The starting design was an antibody Fv, a heavy and a light variable domain, set against a DUF4327 domain-containing protein from Cyanobacterium.

Target sequence: MPNKQVIHPMVKLQQKVVSLVNSEIIKPNDSIGKIALLFGDQWSFFKSELVAYGFSMQDPVSDILVVETWDD

Starting design: VH: EVQLQESGPSLVKPSQTLSLTCSVTGDSISINYWSWIRKFPGNKLEYMGYIKSERRKYYHPSLKSRISITRDTSKNQYYLQLNSVTTEDTATYYCASYYGEVWGAGTTVTVSS VL: DIVLTQSPATLSVTPGDSVSLSCRASQSTLNLLHWYQQKSHESPRLLIKYVSERASGIPSRFSGSGSGTDFTLSINSVETEDFGMYFCQQMYLGSITFGGGTKLEIK

Predicted starting complex, target first:
């Protein structure tokens, strides 16, 4: 088989944020903490990963949108 | 008040490496994204890249093979390194905060033999 | 890359006129679109972020509008200090680009 296309969890988060902004459910300048309810049970994991990548819950959602790559 | 100041050579020869420093005062460099932007003759702007941490960088695709942006949090400075310059790299180089709230005054770099 | 096309390239006006500057994107920017001003012999400064949000200290005569691929910077009653270059910028997914600029000059 070719190399599997494993989507990095943070790429999945980023794709969902793109969809939410594109559909105007959230705005690019909304705080990251504001989107918690939209991720349900997965939020504790994503919050932990975002903090590890240096995000603050007060940062705008657009900061997630500009990341080119999610390195470990 | 946050202030940014570029420093480095004003003249670089083709094929050499251009190295610039941005000194930041009034804010910790580790808190925000910090960028390099250049303005060519003819008033065209190019966003060269940004750094927030070693894990969160961006480089313009046309520069990706020869650009490096790094930082030193103990000196509150971040740096631009552009390898293998040509005369087409002649420009005014700015450091700026991520959204452009604060800009340095700019430094003009001429690439000439 | 997302290409930003600004028009007109030059706009000649008399102080007091109201003007609109256009920025068109080759594909959706998700409204991560910002406007900058650069006066002669000065560094650029941020005017508008996220299409319509004025940056701190920017006079209310500046406003932004649009969505998707079409964006407008409006200046209501141009003042003499407003002459200079205006650039749009988009920041979607590692595709950070500027438009070619519009020069606002005195008629």
């Amino acid at each position: 088989m070719p190399n599997k296309q494993v989507i990095h969890p943070m790429v999945k988060l980023q794709q969902k944020v793109v969809s939410l902004v594109n559909s105007e459910i959230i705005k690019p300048n909304d705080s990251i903490g504001k989107i918690a309810l939209l991720f349900g049970d997965q939020w504790s994991f994503f919050k932990s990963e975002l903090v590890a990548y240096g995000f603050s819950m007060q940062d705008p959602v657009s900061d997630i949108l500009v990341v080119e790559t999610w390195d470990d | 008040e946050v202030q940014l100041q570029e420093s480095g050579p004003s003249l670089v020869k083709p094929s050499q490496t251009l190295s610039l420093t941005c000194s930041v005062t009034g804010d910790s460099i580790s808190i925000n994204y910090w960028s390099w932007i250049r303005k060519f003759p003819g008033n065209k702007l190019e966003y060269m890249g940004y750094i927030k941490s070693e894990r969160r960088k961006y480089y313009h695709p046309s520069l990706k093979s020869r650009i490096s942006i790094t930082r030193d949090t103990s000196k509150n400075q971040y740096y631009l390194q552009l390898n293998s310059v040509t005369t087409e790299d002649t420009a005014t180089y700015y450091c700026a905060s991520y959204y452009g709230e604060v800009w340095g005054a700019g430094t003009t770099v001429t690439v000439s033999s | 890359d997302i290409v930003l096309t600004q028009s007109p390239a030059t706009l000649s006006v008399t102080p007091g006129d109201s003007v609109s500057l256009s920025c068109r994107a080759s594909q959706s920017t998700l409204n991560l679109l910002h406007w900058y001003q650069q006066k002669s012999h000065e560094s650029p400064r941020l005017l508008i972020k996220y299409v319509s949000e004025r940056a701190s200290g920017i006079p209310s005569r500046f406003s932004g509008s649009g969505s998707g691929t079409d964006f407008t910077l409006s200046i209501n009653s141009v003042e003499t200090e407003d002459f200079g270059m205006y650039f749009c910028q988009q920041m979607y997914l590692g595709s950070i680009t500027f438009g070619g600029g519009t020069k606002l000059e005195i008629k």

The prefixes H: and L: mark the antibody's heavy and light chains, each numbered sequentially, and unprefixed residues belong to the target. Every structure and every verdict on binding here is a prediction from a modeled interface, with nothing measured.

On the heavy side, H:Arg55 and H:Arg56 lay against Tyr53, while H:Tyr33 and H:Tyr99 met Asp63. H:Lys52 formed a salt bridge with Asp59, and H:Lys64 another with Glu68. On the light side, L:Leu30 and L:Tyr92 covered Val18, L:Leu32 and L:Tyr50 rested on Pro28 and Ser62, and L:Leu93 made a backbone hydrogen bond with Leu65.

## Step 1: H:58

Changing H:tyrosine 58 to phenylalanine left the ranking about the same, and the starting design stayed. Either ring only grazed Glu68 from CDR-H2, so the hydroxyl seemed to contribute little.

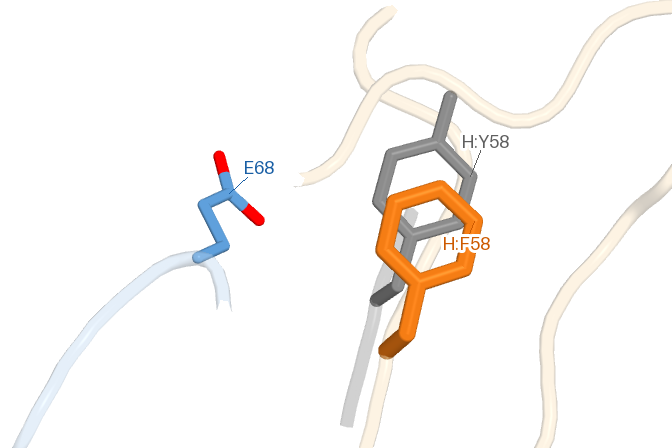
H:Tyr58 to Phe near Glu68, with the old side chain gray, the new one orange and target residues blue, as in all close-ups. The close-ups each come from a single predicted structure, whose polar contacts are dashed; the text goes by what most predictions agree on, which may be fewer bonds.

## Step 2: H:59, H:99 and L:92

Together, H:tyrosine 59 to isoleucine, H:tyrosine 99 to glycine and L:tyrosine 92 to phenylalanine ranked about level with the start and were not kept. H:59 lost a faint touch on Glu68, and H:99 its hydrogen bonds to Ser62 and Asp63. In CDR-L3, L:Phe92 added Leu65 to its Val18 contact, so gains and losses may have cancelled.

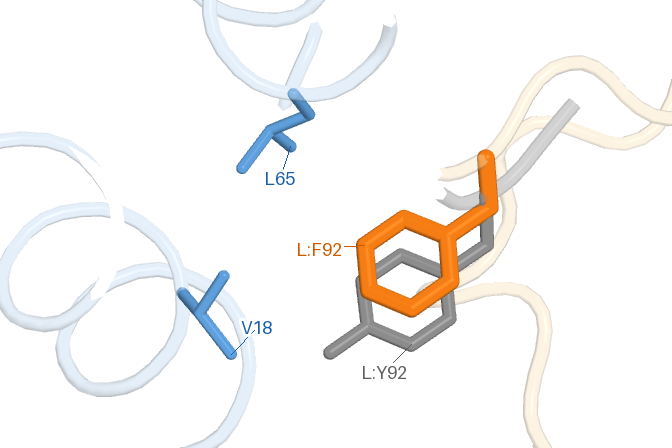
L:Tyr92 to Phe beside Val18 and Leu65.

## Step 3: H:33

With H:tyrosine 33 to arginine, the ranking hardly moved, and the start remained in place. The arginine still leaned on Asp63 and added a salt bridge, but L:Tyr92 lost contact with Val18. An attractive charge pair had brought no net predicted gain.

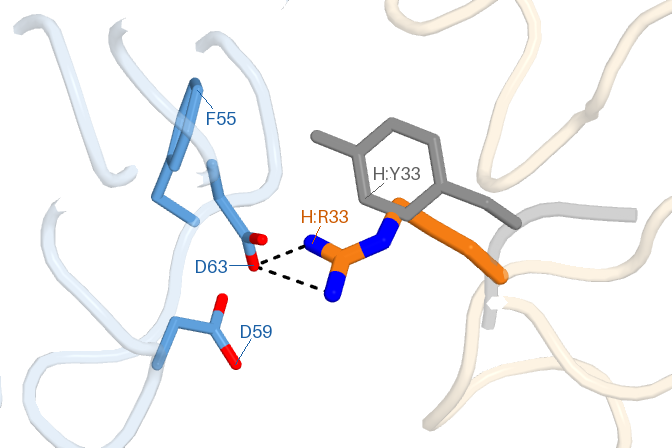
H:Tyr33 to Arg with Phe55, Asp59 and Asp63.

## Step 4: H:56

The mutation of H:arginine 56 to lysine ranked lower and was dropped. In CDR-H2, arginine had lain against Tyr53 and Phe55 and hydrogen-bonded to the Tyr53 backbone. The lysine design could not be placed reliably, so there were no contacts to explain the result, though positive charge alone appeared insufficient.

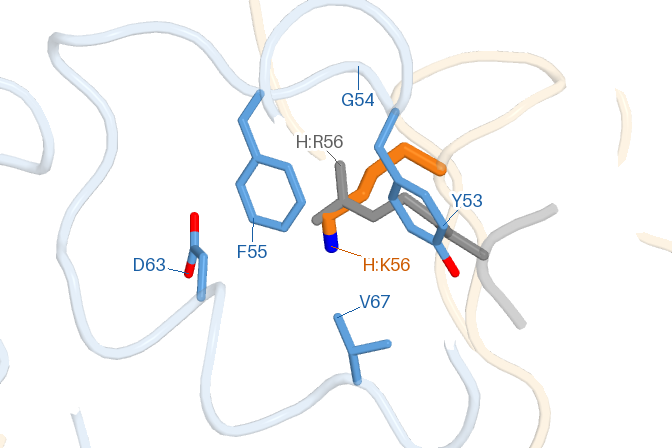
H:Arg56 to Lys near Tyr53, Phe55 and Val67.

## Step 5: H:56 and L:92

Pairing H:arginine 56 to leucine with L:tyrosine 92 to phenylalanine was expected to enhance affinity, and this became the best design so far. Leucine gave up the hydrogen bond to Tyr53 and settled on Phe55 and Val67, a greasy patch that plausibly suited it better than a charged group. L:Phe92 only brushed Val18 and Leu65. Neither mutation was tried alone, so the credit belonged to the pair.

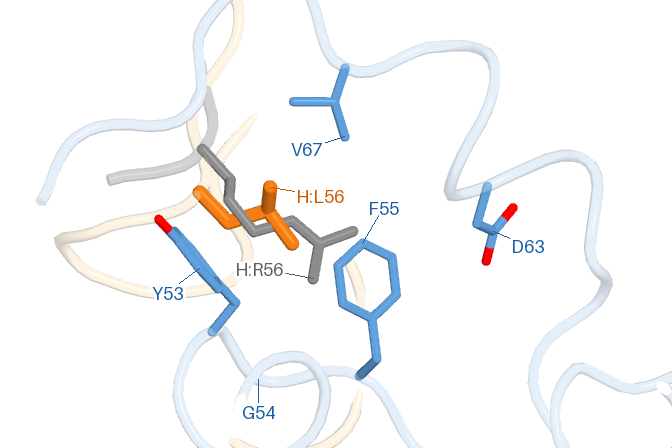
H:Arg56 to Leu near Tyr53, Phe55 and Val67.

## Step 6: L:32

Next, L:leucine 32 to isoleucine ranked higher and was carried forward. This CDR-L1 residue kept Pro28 and Ser62 but let go of Leu65, while H:Tyr99 lost its contacts with Pro60 and Ser62. Those losses did not explain the gain; perhaps the side chain's earlier branch fitted the loop better.

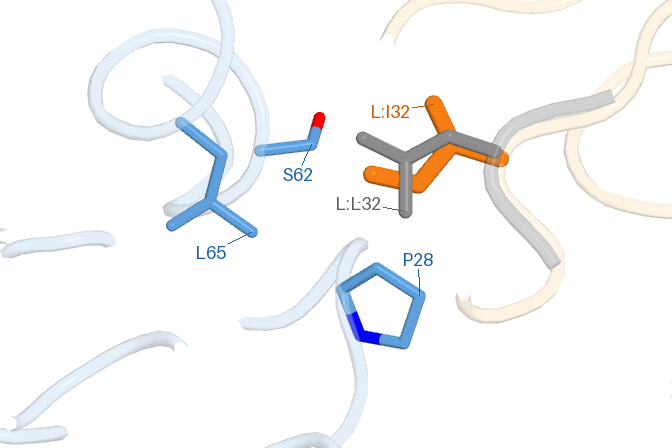
L:Leu32 to Ile among Pro28, Ser62 and Leu65.

## Step 7: L:30, L:33 and L:96

Combining L:leucine 30 to isoleucine, L:leucine 33 to phenylalanine and L:isoleucine 96 to phenylalanine ranked far lower, so the step 6 design stood. L:30 shifted from Val21 and Asn22 to Leu65, L:33 stayed off the target, and L:96 remained on Val66. The backbone bond from L:Leu93 to Leu65 disappeared, possibly because the added rings crowded the light-chain loops.

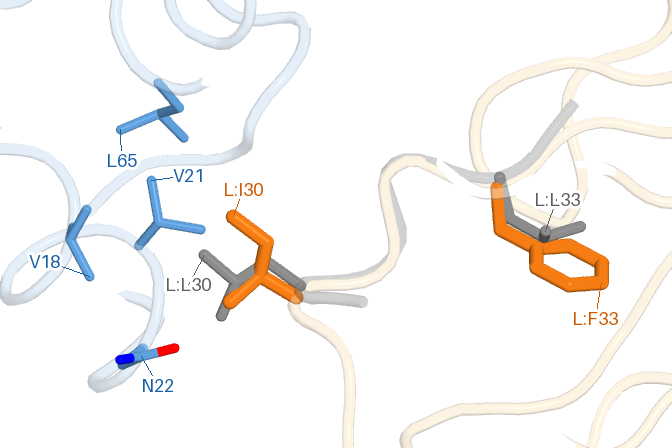
L:Leu30 to Ile and L:Leu33 to Phe, with Val18, Val21, Asn22 and Leu65.

## Step 8: H:33 and L:30

H:tyrosine 33 to valine with L:leucine 30 to isoleucine was expected to reduce affinity and was set aside. In CDR-H1, tyrosine had by now been both touching and hydrogen-bonding to Asp63, and the short, nonpolar valine did neither. L:Ile30 kept Val21 and traded Asn22 for Leu65. Losing a partner for Asp63 was one possible cost.

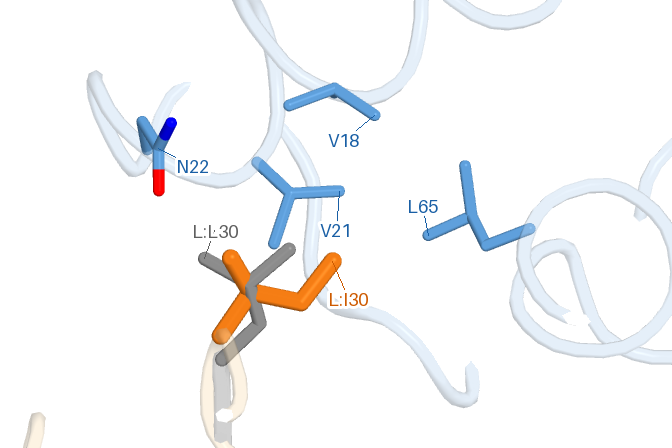
L:Leu30 to Ile beside Val18, Val21, Asn22 and Leu65.

## Step 9: H:33, H:56 and L:93

A design with H:tyrosine 33 to isoleucine, H:leucine 56 to phenylalanine and L:leucine 93 to arginine ranked lower and was discarded. H:Ile33 left Asp63, and L:Arg93 lost leucine's close fit on Gln14 and Leu65 along with the backbone bond. H:Phe56 reached Tyr53, but H:Ser53 lost its hydrogen bond to that residue's backbone. Any of the three could have contributed.

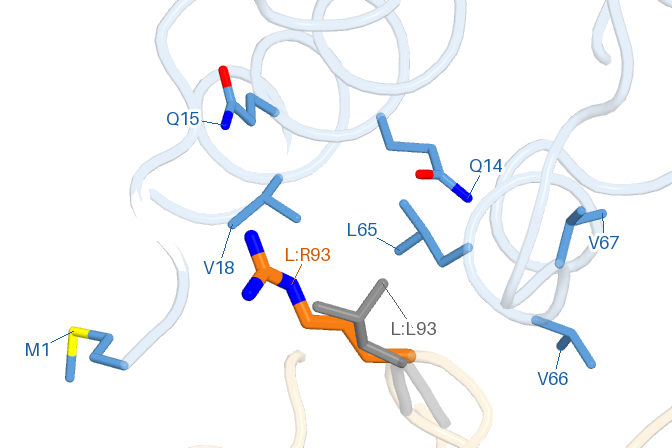
L:Leu93 to Arg near Gln14, Gln15, Leu65 and Val66.

## Step 10: H:33, H:101 and L:96

Predicted affinity fell with H:tyrosine 33 to valine, H:glutamate 101 to aspartate and L:isoleucine 96 to phenylalanine, and none was retained. H:33 again lost Asp63, and neither acid at H:101 held a target contact. L:Phe96 stayed on Val66 while H:Tyr50 came off it, suggesting that the larger ring might have displaced a neighbor.

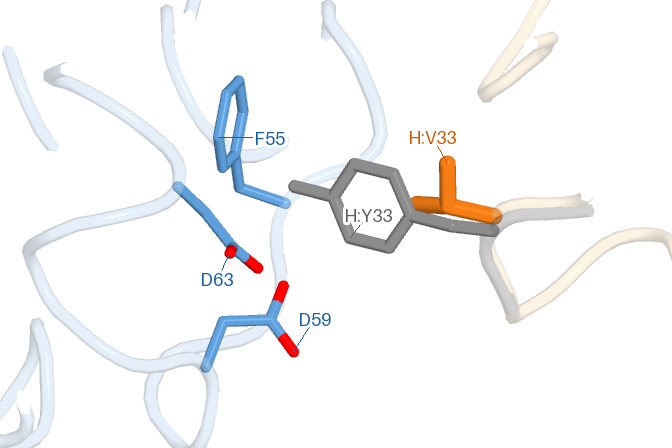
H:Tyr33 to Val with Phe55, Asp59 and Asp63.

## Step 11: H:33 and L:94

Changing H:tyrosine 33 to isoleucine and L:glycine 94 to aspartate ranked far lower, leaving the best design so far unchanged. H:Ile33 only skimmed Asp63. Glycine had made a backbone hydrogen bond with Val66; aspartate lost it and brought a negative charge near Glu68. Glycine permits backbone shapes that other residues resist, and CDR-L3 may have relied on that freedom.

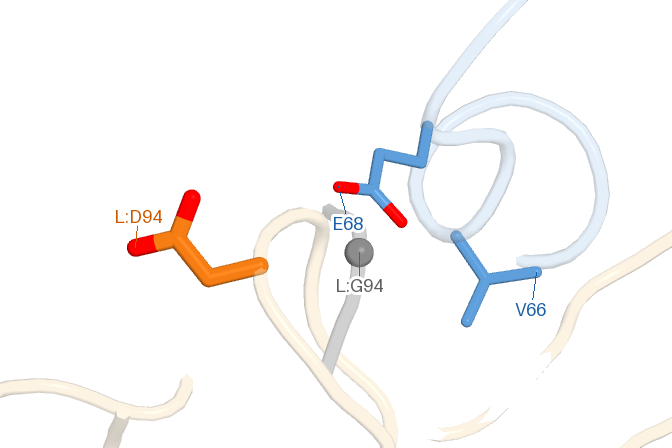
L:Gly94 to Asp near Val66 and Glu68.

## Step 12: L:50

On its own, L:tyrosine 50 to glutamine was expected to reduce affinity greatly, and the tyrosine stayed. From CDR-L2, glutamine still touched Pro28 and Asn29, kept the Ser62 hydrogen bond and added one to the Asn29 backbone. However, it no longer lay against Ser62, and H:Tyr50 and L:Ile96 came off Val66. Hydrogen bonds apparently could not replace a broad, rigid ring.

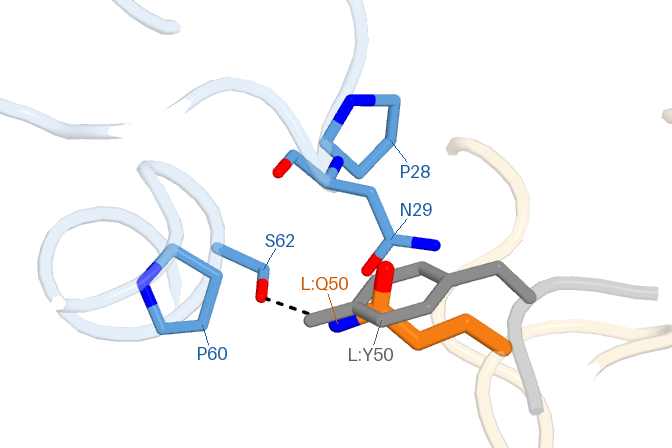
L:Tyr50 to Gln among Pro28, Asn29, Pro60 and Ser62.

## Step 13: H:56, L:31 and L:94

The combination of H:leucine 56 to phenylalanine, L:asparagine 31 to threonine and L:glycine 94 to lysine ranked far lower and was not adopted. L:31 remained at the edge of Pro28. L:Lys94 reached Val67 and Glu68, but its backbone bond moved from Val66 to Leu65. H:Phe56 spread onto Tyr53 and Gly54 while, as in step 9, H:Ser53 and H:Arg55 lost hydrogen bonds to the target backbone. The bulkier residues may have disturbed the fit.

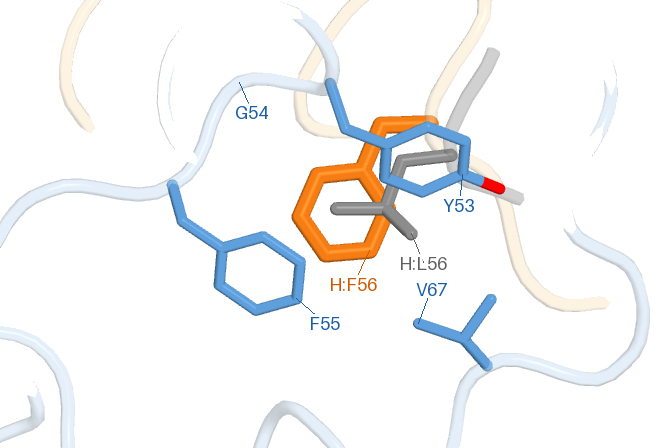
H:Leu56 to Phe against Tyr53, Gly54, Phe55 and Val67.

## Step 14: L:50

Mutating L:tyrosine 50 to methionine ranked far lower, so tyrosine was retained. Methionine made only glancing contact with Pro28, Asn29 and Ser62 and lost the hydrogen bond. With both a polar and a nonpolar flexible replacement faring poorly, the ring's shape seemed important.

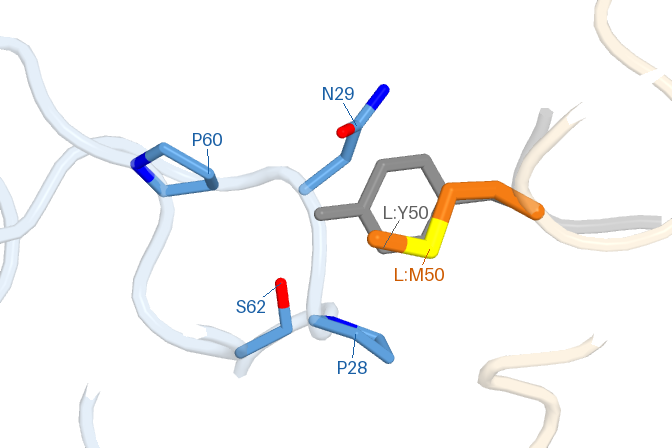
L:Tyr50 to Met among Pro28, Asn29, Pro60 and Ser62.

## Step 15: L:30 and L:93

A large drop in predicted affinity followed L:leucine 30 to asparagine and L:leucine 93 to tryptophan, and both were left behind. L:Asn30 hydrogen-bonded to Asn22 but gave up the nonpolar contact with Val21. L:Trp93 kept its backbone bond, yet its ring lay on Gln14, Gln15 and Val18, away from Leu65. Lost hydrophobic fit at either site could have been responsible.

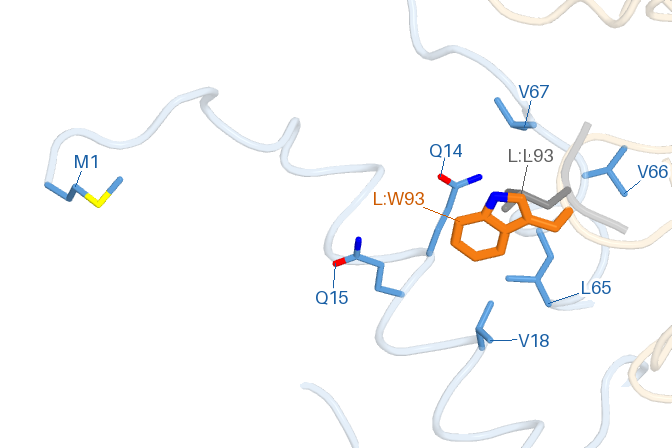
L:Leu93 to Trp near Gln14, Gln15, Val18 and Leu65.

## Step 16: H:33, H:98 and L:30

Together, H:tyrosine 33 to valine, H:tyrosine 98 to asparagine and L:leucine 30 to isoleucine ranked far higher and were kept. Both tyrosines had hydrogen-bonded to Asp63; now valine scarcely reached it, and asparagine, in CDR-H3, had no lasting target contact. Instead, H:Lys52 gained a salt bridge to Asp63, H:Leu56 reached Trp70, and L:Ile30 covered Val18, Val21 and Leu65.

This design differed from step 8 only by H:Asn98, so that mutation turned the outcome in this background. Removing both rings may have let the lysine approach Asp63.

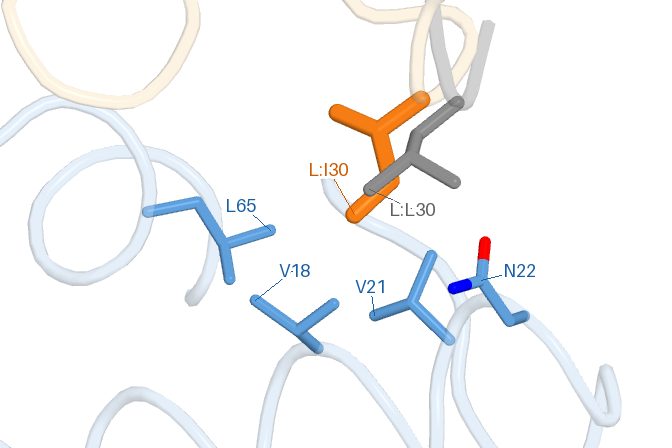
L:Leu30 to Ile with Val18, Val21, Asn22 and Leu65.

## The design and its target

The step 16 design was the best overall, ranking far higher than the start with a confidently predicted interface. It carried H:Val33, H:Leu56, H:Asn98, L:Ile30, L:Ile32 and L:Phe92.

Final design: VH: EVQLQESGPSLVKPSQTLSLTCSVTGDSISINVWSWIRKFPGNKLEYMGYIKSERLKYYHPSLKSRISITRDTSKNQYYLQLNSVTTEDTATYYCASNYGEVWGAGTTVTVSS VL: DIVLTQSPATLSVTPGDSVSLSCRASQSTINILHWYQQKSHESPRLLIKYVSERASGIPSRFSGSGSGTDFTLSINSVETEDFGMYFCQQMFLGSITFGGGTKLEIK

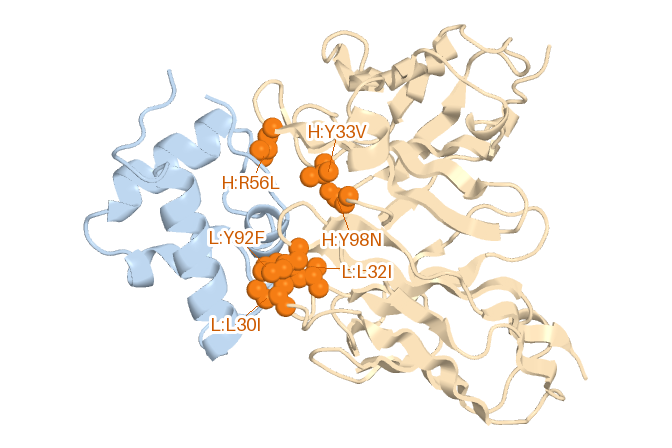
The final complex, with the target pale blue, the binder pale orange and side chains changed from the start as orange spheres.

The predictions favored medium-sized aliphatic side chains on the target's nonpolar patches: leucine at H:56 against Tyr53, Phe55, Val67 and Trp70, isoleucine at L:30 against Val18, Val21 and Leu65, and isoleucine at L:32 beside Pro28. They also favored tyrosine at L:50 over Pro28, Asn29 and Ser62, and the backbone pairing of L:Leu93 and L:Gly94 with Leu65 and Val66. The acidic residues were met by lysines, H:Lys52 at Asp59 and Asp63 and H:Lys64 at Glu68.

The changes to avoid were glutamine or methionine at L:50 and lysine at H:56. Larger residues at H:56, L:93, L:94 and L:96 also appeared only in lower-ranking designs, though always alongside other mutations. Around Asp63, the predictions favored a small residue at H:33 only when H:Tyr98 had given way to asparagine, so those two positions were best chosen together.